Mutating a nanobody against phosphoglycerate mutase

The target was a phosphoglycerate mutase from Eubacteriales, possibly a single domain of the protein. Its site was formed mostly by helices and loops, with aromatic side chains and methionines lying alongside charged residues.

Target sequence: MELILIRHGTTQGNLEKRFIGTLDVPLLPQGEELARRVGPTLPRVEHIYRSPLRRCLRTAELLWPGVPMTVVDELRESDFGPFEGKNHEELKDDPLYQAWIGMGEHPDFANMPVGESAQQVTDRVSRGLEKVAADAAARGCARVGVVSHGGALMSLLTKYGRPERAYYGWMCPNCGGFRAELNPDTLELTILEEYEGEKGL

The binder was a 119-residue nanobody, which began as: QVQLVESGGGLVQPGGSLRLSCAASGFTFEENVMYWVRQAPGKGPEWLSHMDPGDGGTKYTDSVKGRFTISRDNAKNTLYLQMNSLKPDDTAVYYCVALLGDVPYPKYWGQGTQVTVSS

Folding the sequences together gives this model.
């Protein structure tokens, strides 16, 4: 079974380089237009699994019009805690942000009153993939779409993507992503093709 | 590809000075905030200083304020850390760091340069 893994379209937060995780922000008009242009270049899918957030709903609608969807809550973006809604210019003098700069490669928000650690995100999105795999198999699907977020997809693919890459090696643009073959026994995702979003048009 | 390469570390006596350099490539250096971070033996990494693009605004952690000076040469894509009045407690591996790309911001680290302050 193949998965077409796609990051949602462009939001205002993407243009302003803001931490947008739990905030339920919409696509920009140009983000919608991007999804409409990218959709015809993607493989057809029999079913869509998506993040509950409206930017993923709208992206999925525009990529694959008329295809039935299932919400998988575990595919939502990382909770960025006190950084939510803010960008570097707003955070650069904040001691918590400065401490975060000194942390390792993965963002770790576990020291904040609200937020997810890198491990918590990985564990959550792993459960999301298990649900997608089981539901798609029960439906008899040969190919499904998965619409999620930058941080969520990087965490998922760091664990399951083959060949292996470091976390930020999985970064993709808005409406970009990967075509992968799912191993039903291991949940490993063998990368078959990469999608470059707008650059690929 | 993004690369950050630190140099200028070494052995120095207490009260001495060093200038660290960080050669940057693979991104628009002058448009990005740059950082210095150090990691002393047996400790977690410590943010030391940052330098803003454009206006050149700077900030320092209290332990280095007045002794260390961050600067940049945008024509050479190079970040500097002038370290004066060095103390044994300044012994560490020193890294330059850049935040590039989309959220969650990738933190690009150099390989580090060793500074040892000892008599």

All structures and binding effects described here were predicted by computation, and none was measured. Residues are numbered sequentially along each chain, without an antibody numbering scheme. Every mutation was in the binder, whose three recognition loops are called CDR1, CDR2 and CDR3. Each trial was built on and compared with the reference, meaning the best design up to that point.

1. Val33Glu + Gly101Ile + Pro104Asn was expected to reduce affinity. In the starting design, Val33 of CDR1 rested against target His88. In CDR3, Gly101 grazed target Lys17, and Pro104 sat against target Phe80, Gly151 and Met154. The variant could not be placed reliably on the target, leaving its contacts unknown. Making nonpolar contact residues polar may have been costly, but no single mutation could be blamed.

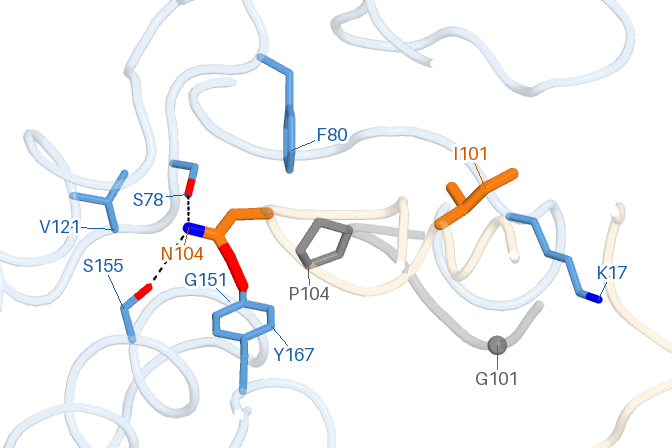
Pro104Asn and Gly101Ile with target Lys17, Phe80, Gly151 and Tyr167, showing old side chains in gray, new ones in orange and target residues in blue. These views use one predicted model apiece and draw its polar contacts as dashes; only those that persist from model to model count as bonds in the text.

2. With Gly101Ile alone, the modelled interface deteriorated. The glycine had only brushed target Lys17, and the variant had no dependable binding geometry. Glycine permits backbone shapes that branched isoleucine resists, so CDR3 in its starting form may have accommodated the change poorly.

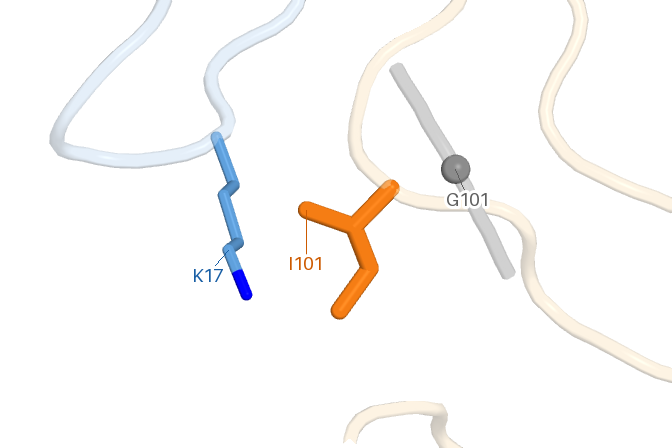
Gly101Ile shown with target Lys17.

3. Asp52Ser, in CDR2, was expected to reduce affinity. The aspartate had formed a salt bridge with target Lys92, which neutral serine could not reproduce. Losing that attraction was a plausible cause, although the variant's placement was too uncertain to confirm it. The starting design remained the reference.

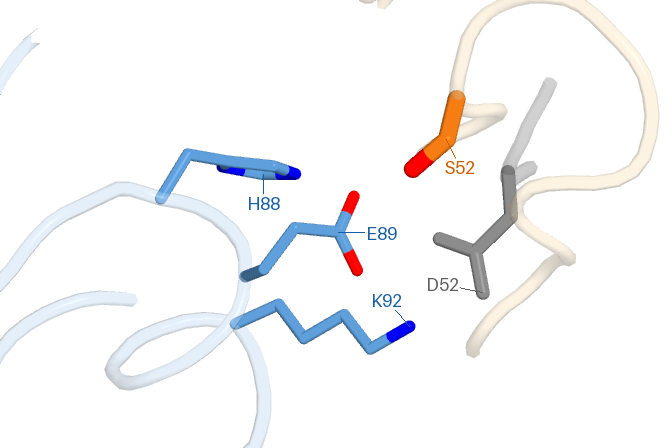
Asp52Ser with target His88, Glu89 and Lys92.

4. Pro106Val, in CDR3, greatly improved the modelled interface. Proline had touched target Tyr168 and Met171; valine kept these partners and also reached Met154. Elsewhere, binder Tyr35 gained a hydrogen bond to target Tyr97, and binder Val37 and His50 met target Gly102 and His88, respectively, while binder Val103 left target Phe19. Valine probably fitted the hydrophobic patch better, and releasing proline's backbone constraint may have let the whole binder settle. This variant became the reference.

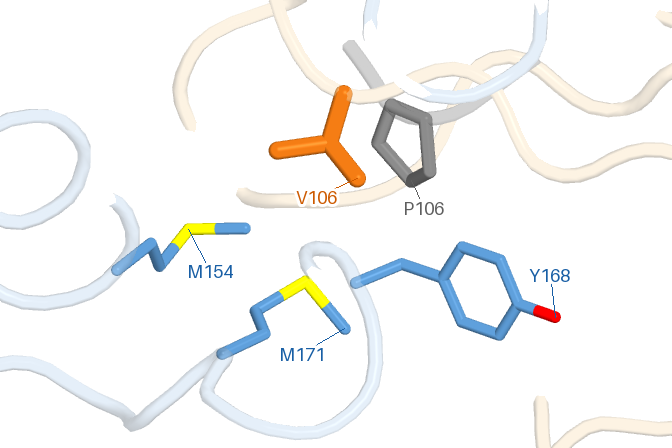
Pro106Val with target Met154, Tyr168 and Met171.

5. Tyr35Asn + Gly101Ile + Tyr105Trp was expected to enhance affinity. In CDR3, Tyr105 had lain against target Phe19, whereas tryptophan also reached Phe80, Gly150, Gly151, Met154 and Tyr167, hydrogen bonding to the last. In CDR1, Asn35 stayed against target Ile101 but gave up the tyrosine's hydrogen bonds to target His88 and Tyr97. Binder Ile101 leaned on target Lys17, and binder Asp102 moved its salt bridge from target Arg7 to Lys17. The larger indole ring may have filled a pocket, though its contribution was not isolated. All three mutations were carried forward, including one that had been unfavorable alone.

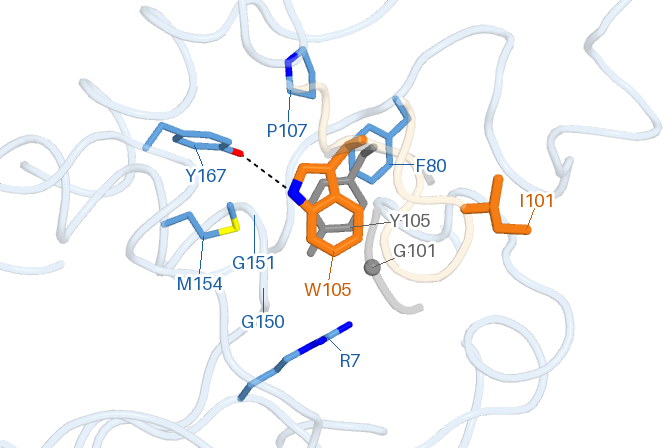
Tyr105Trp and Gly101Ile with target Phe80, Gly150, Gly151, Met154 and Tyr167.

6. Tyr108Asn left predicted affinity about the same. At this position near the end of CDR3, either side chain touched target Tyr168, and the variant added a contact between binder Leu99 and target Trp100. The aromatic ring thus seemed dispensable, but with no clear gain the reference kept its tyrosine.

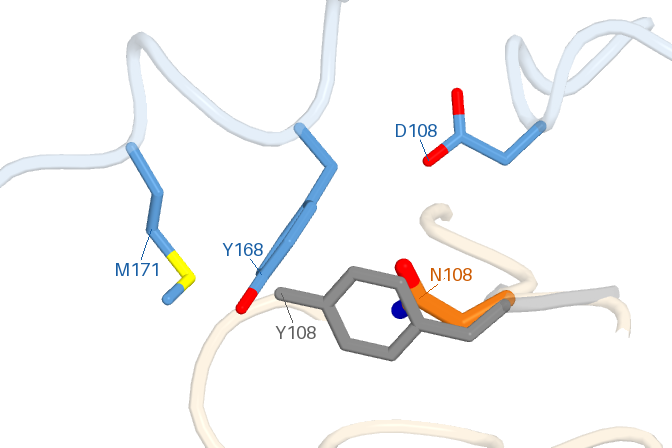
Tyr108Asn with target Asp108, Tyr168 and Met171.

7. After Leu100Arg + Asp102Gly + Lys107Tyr, the modelled interface deteriorated sharply. In the reference CDR3, Leu100 touched target Met171 and Asp102 paired with target Lys17. Binder Lys107 lay along target Trp100 and Ile101 and hydrogen bonded to the backbone of target Trp100 and Met103. No trustworthy complex emerged for the variant, perhaps because nonpolar packing, charge pairing and backbone recognition were disturbed together.

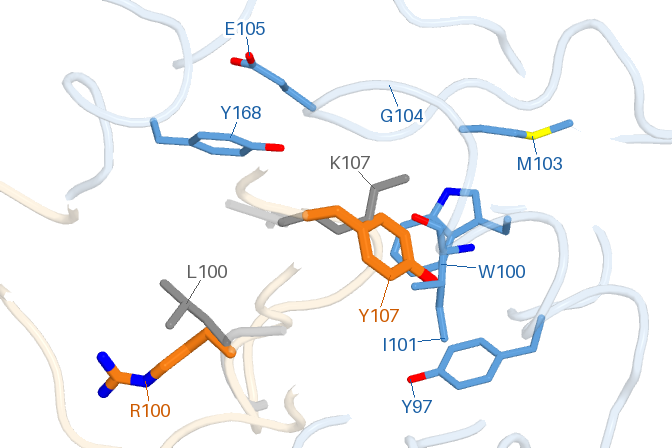
Lys107Tyr and Leu100Arg, laid onto the earlier design's pose, with target Trp100, Ile101, Met103 and Tyr168.

8. Pro104Asp was expected to reduce affinity greatly. The CDR3 proline had rested on target Phe19. Aspartate formed a salt bridge with target Arg7 but also approached the like charge of target Glu77. Neighboring binder Trp105 lost its packing against target Gly150 and Gly151 and its hydrogen bond to Tyr167. Repulsion and a less well seated tryptophan probably outweighed the new ion pair.

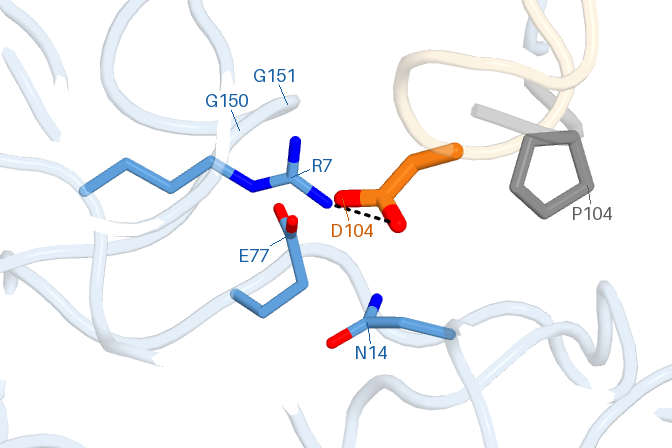
Pro104Asp, with the old binder laid onto the new pose, and target Arg7, Glu77, Gly150 and Gly151.

9. Asn35Asp caused a large deterioration in the modelled interface. The CDR1 asparagine had contacted target Ile101, and the variant could not be positioned with confidence. Since the two side chains are nearly the same size, the likely difficulty was chemical: aspartate lacks the amide's hydrogen bond donor and would bring a charge beside a nonpolar residue.

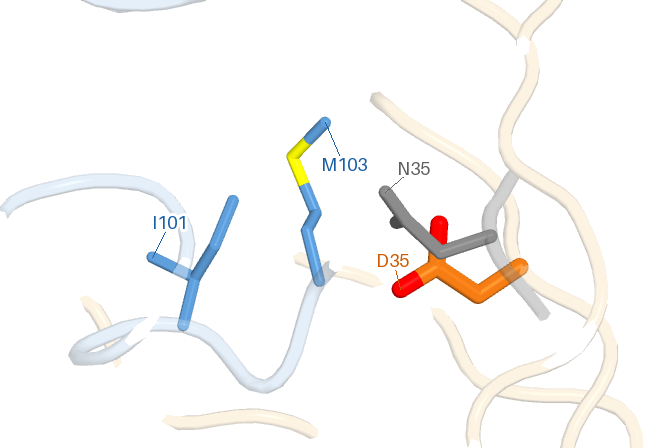
Asn35Asp with target Ile101 and Met103.

10. A large reduction in affinity was expected from Val33Ser + Leu100Ile + Pro104Arg. Binder Ser33 preserved valine's contact with target His88 and added a hydrogen bond, while Ile100 lost leucine's hold on target Met171. Binder Arg104 exchanged proline's contact with target Phe19 for packing against Lys17 and Arg18, bonding to their backbone and that of Gly13. Binder Lys59 reached target Asp93, but binder Val106 left target Met154 and binder Lys107 lost its bond to target Met103. The added hydrogen bonds apparently did not repay the disruption along CDR3.

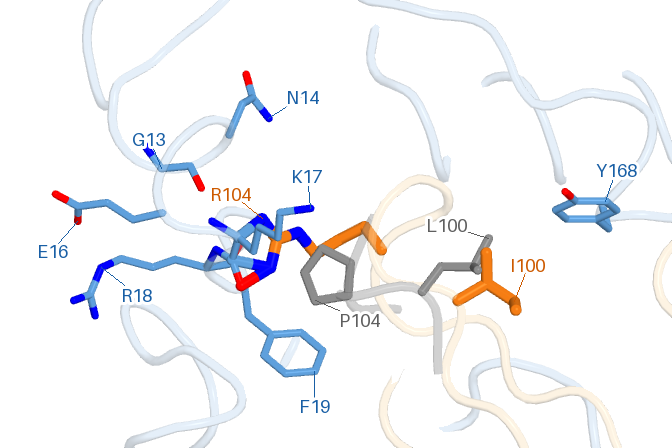
Pro104Arg and Leu100Ile with target Gly13, Lys17, Arg18, Phe19 and Tyr168.

11. Leu100Phe, in CDR3, was expected to enhance affinity. Leucine had touched target Met171, yet phenylalanine made no persistent contact with the target in this model, so the contacts did not explain the gain. The variant replaced the design from trial 5 as the reference.

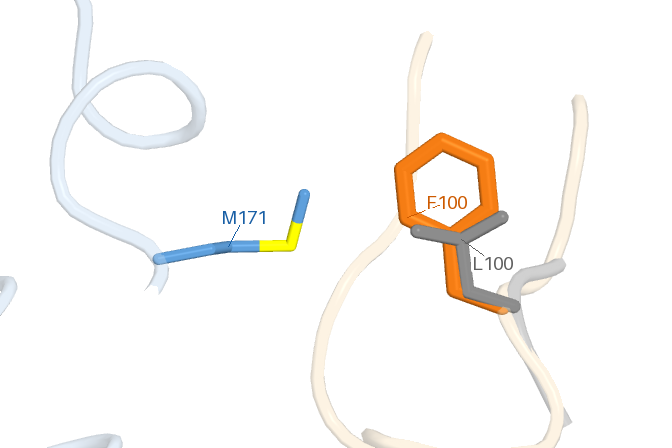
Leu100Phe shown with target Met171.

12. With Asn35Gln + Tyr108Leu, the modelled interface deteriorated markedly. Binder Gln35 hydrogen bonded to the backbone of target Ile101, a residue that asparagine had simply touched. Binder Leu108 met target Tyr168, where the reference's tyrosine had no stable contact. The nanobody shifted: its framework residues Val37 and Pro45 left target Gly102, its Trp47 moved from target Gln98 to Gly102, and its Asp52 and Pro53 came against target His88. The longer glutamine may have displaced the framework, although it was not tested alone.

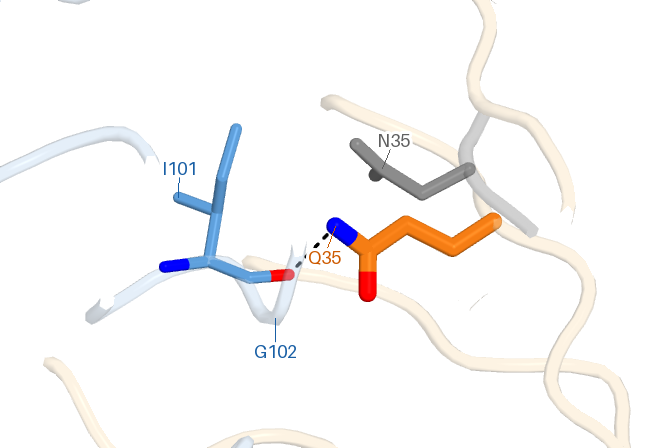
Asn35Gln with target Ile101 and Gly102.

13. Phe29Ile + Val103Ala improved the modelled interface. Position 29 in CDR1 had no lasting target contact before or after. In CDR3, alanine only skimmed target Met171, against which valine had packed, while binder framework residue Trp109 gained contact with target Met103. A smaller side chain may have allowed the loop to adjust, but the contacts offered little explanation. Both mutations entered the reference.

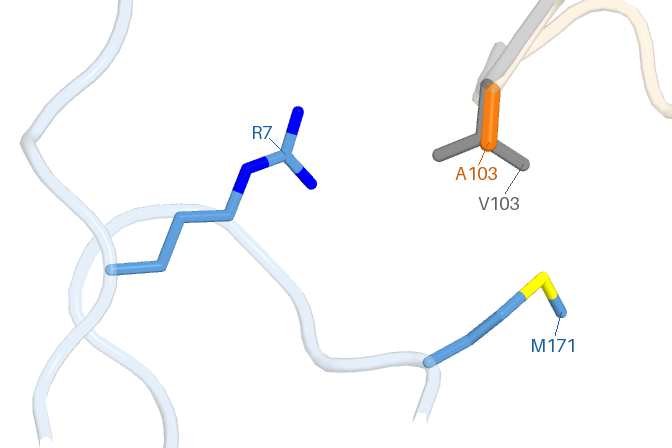
Val103Ala with target Arg7 and Met171.

14. Phe100Trp + Ile101Leu + Ala103Pro, all in CDR3, was expected to reduce affinity. Binder Phe100 touched target Met171 in the current reference, and so did the new tryptophan and proline. Binder Leu101 lay against target His88 instead of isoleucine's partner, Lys17. The salt bridge from binder Asp102 to target Lys17 disappeared, as did contacts of binder Trp105 with target Met154 and binder Trp109 with target Glu105. Together these changes suggested a rearranged loop with a poorer fit.

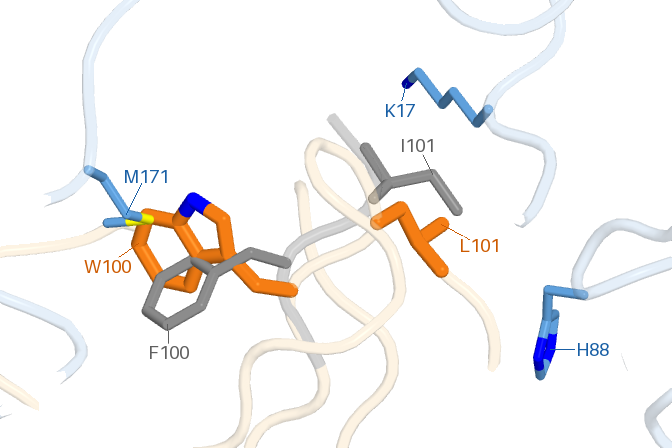
Ile101Leu and Phe100Trp with target Lys17, His88 and Met171.

15. Asn35Tyr + Ile101Leu + Val106Ile made the modelled interface deteriorate severely. Binder Tyr35 added a hydrogen bond to target His88, and Leu101 kept the contact with target Lys17. Binder Ile106 retained target Met154 and Met171 but lost Tyr168. Binder Val37, Leu99 and Trp105 also parted from target Gly102, Ile101 and Phe19, respectively. Extra bulk at positions 35 and 106 may have held the surfaces apart.

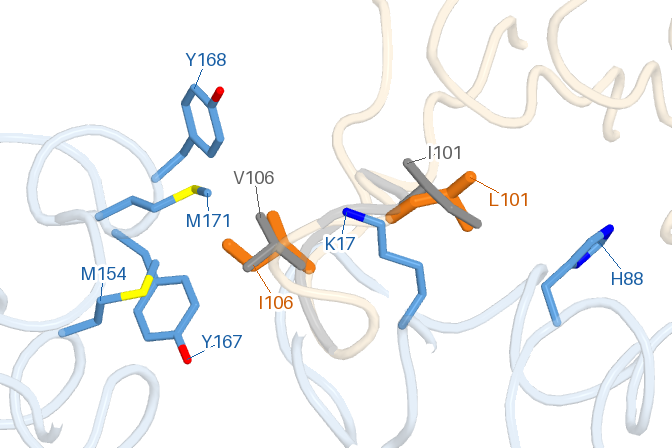
Val106Ile and Ile101Leu with target Lys17, Met154, Tyr168 and Met171.

16. On its own, Asn35Tyr was expected to reduce affinity. The restored CDR1 tyrosine still touched target Ile101 and added a hydrogen bond to target His88, but binder Val37 again lost target Gly102 and binder Leu99 lost target Ile101. The compact asparagine probably allowed closer packing nearby. The decline was smaller than in trial 15, suggesting that one or both of the other mutations there had added to the cost.

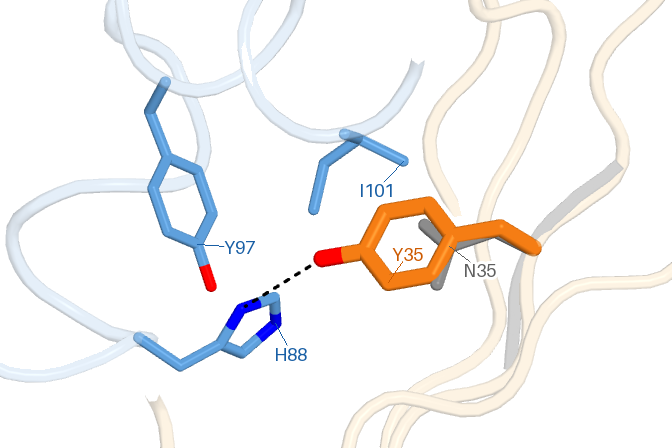
Asn35Tyr with target His88, Tyr97 and Ile101.

17. For Asp52Thr + Leu99Ile + Pro104Lys, affinity was expected to be greatly reduced. Binder Asp52 had hydrogen bonded to target His88 and paired with Lys92, despite the nearby negative charge of target Glu89. Binder Leu99 had rested on target Trp100 and Ile101, and binder Pro104 on target Phe19. The variant's position could not be established. The result agreed with earlier losses at positions 52 and 104 but left the effect of Leu99Ile unresolved.

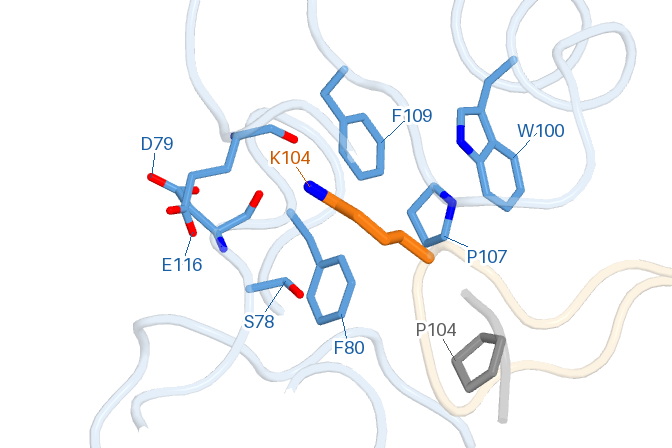
Pro104Lys, laid onto the earlier design's pose, with target Ser78, Asp79, Phe80 and Trp100.

The best design was the reference established in trial 13, carrying Phe29Ile + Tyr35Asn + Leu100Phe + Gly101Ile + Val103Ala + Tyr105Trp + Pro106Val. Its interface was modelled with confidence, and its expected affinity was far greater than that of the starting design.

Final sequence: QVQLVESGGGLVQPGGSLRLSCAASGFTIEENVMNWVRQAPGKGPEWLSHMDPGDGGTKYTDSVKGRFTISRDNAKNTLYLQMNSLKPDDTAVYYCVALFIDAPWVKYWGQGTQVTVSS

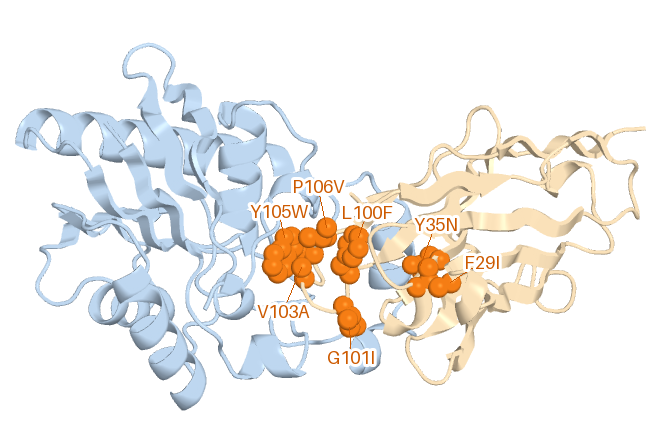
The whole final complex, with the target in pale blue, the binder in pale orange and side chains that differ from the start as orange spheres.

Against this target, the predictions favored a largely hydrophobic CDR3. The clearest single gain came from valine at binder position 106, against target Met154, Tyr168 and Met171. Beside it, binder Trp105 occupied the pocket lined by target Phe19, Phe80 and Tyr167, although it arrived with other mutations. Proline was favored at binder position 104 and phenylalanine at 100. A small, neutral asparagine at 35 suited target Ile101, apparently letting binder Val37 and Leu99 approach closely.

Around this core, the favored design placed complementary charges: binder Asp52 with target Lys92, binder Asp102 with target Lys17, and binder Lys59 with target Asp93, while binder Lys107 bonded to the target backbone. Of these, only Asp52 was tested alone.

The predictions argued against charge or added bulk at binder position 35, charged replacements for Pro104, and removal of the acid at 52. They also disfavored variants that gained a hydrogen bond or salt bridge while loosening the surrounding packing.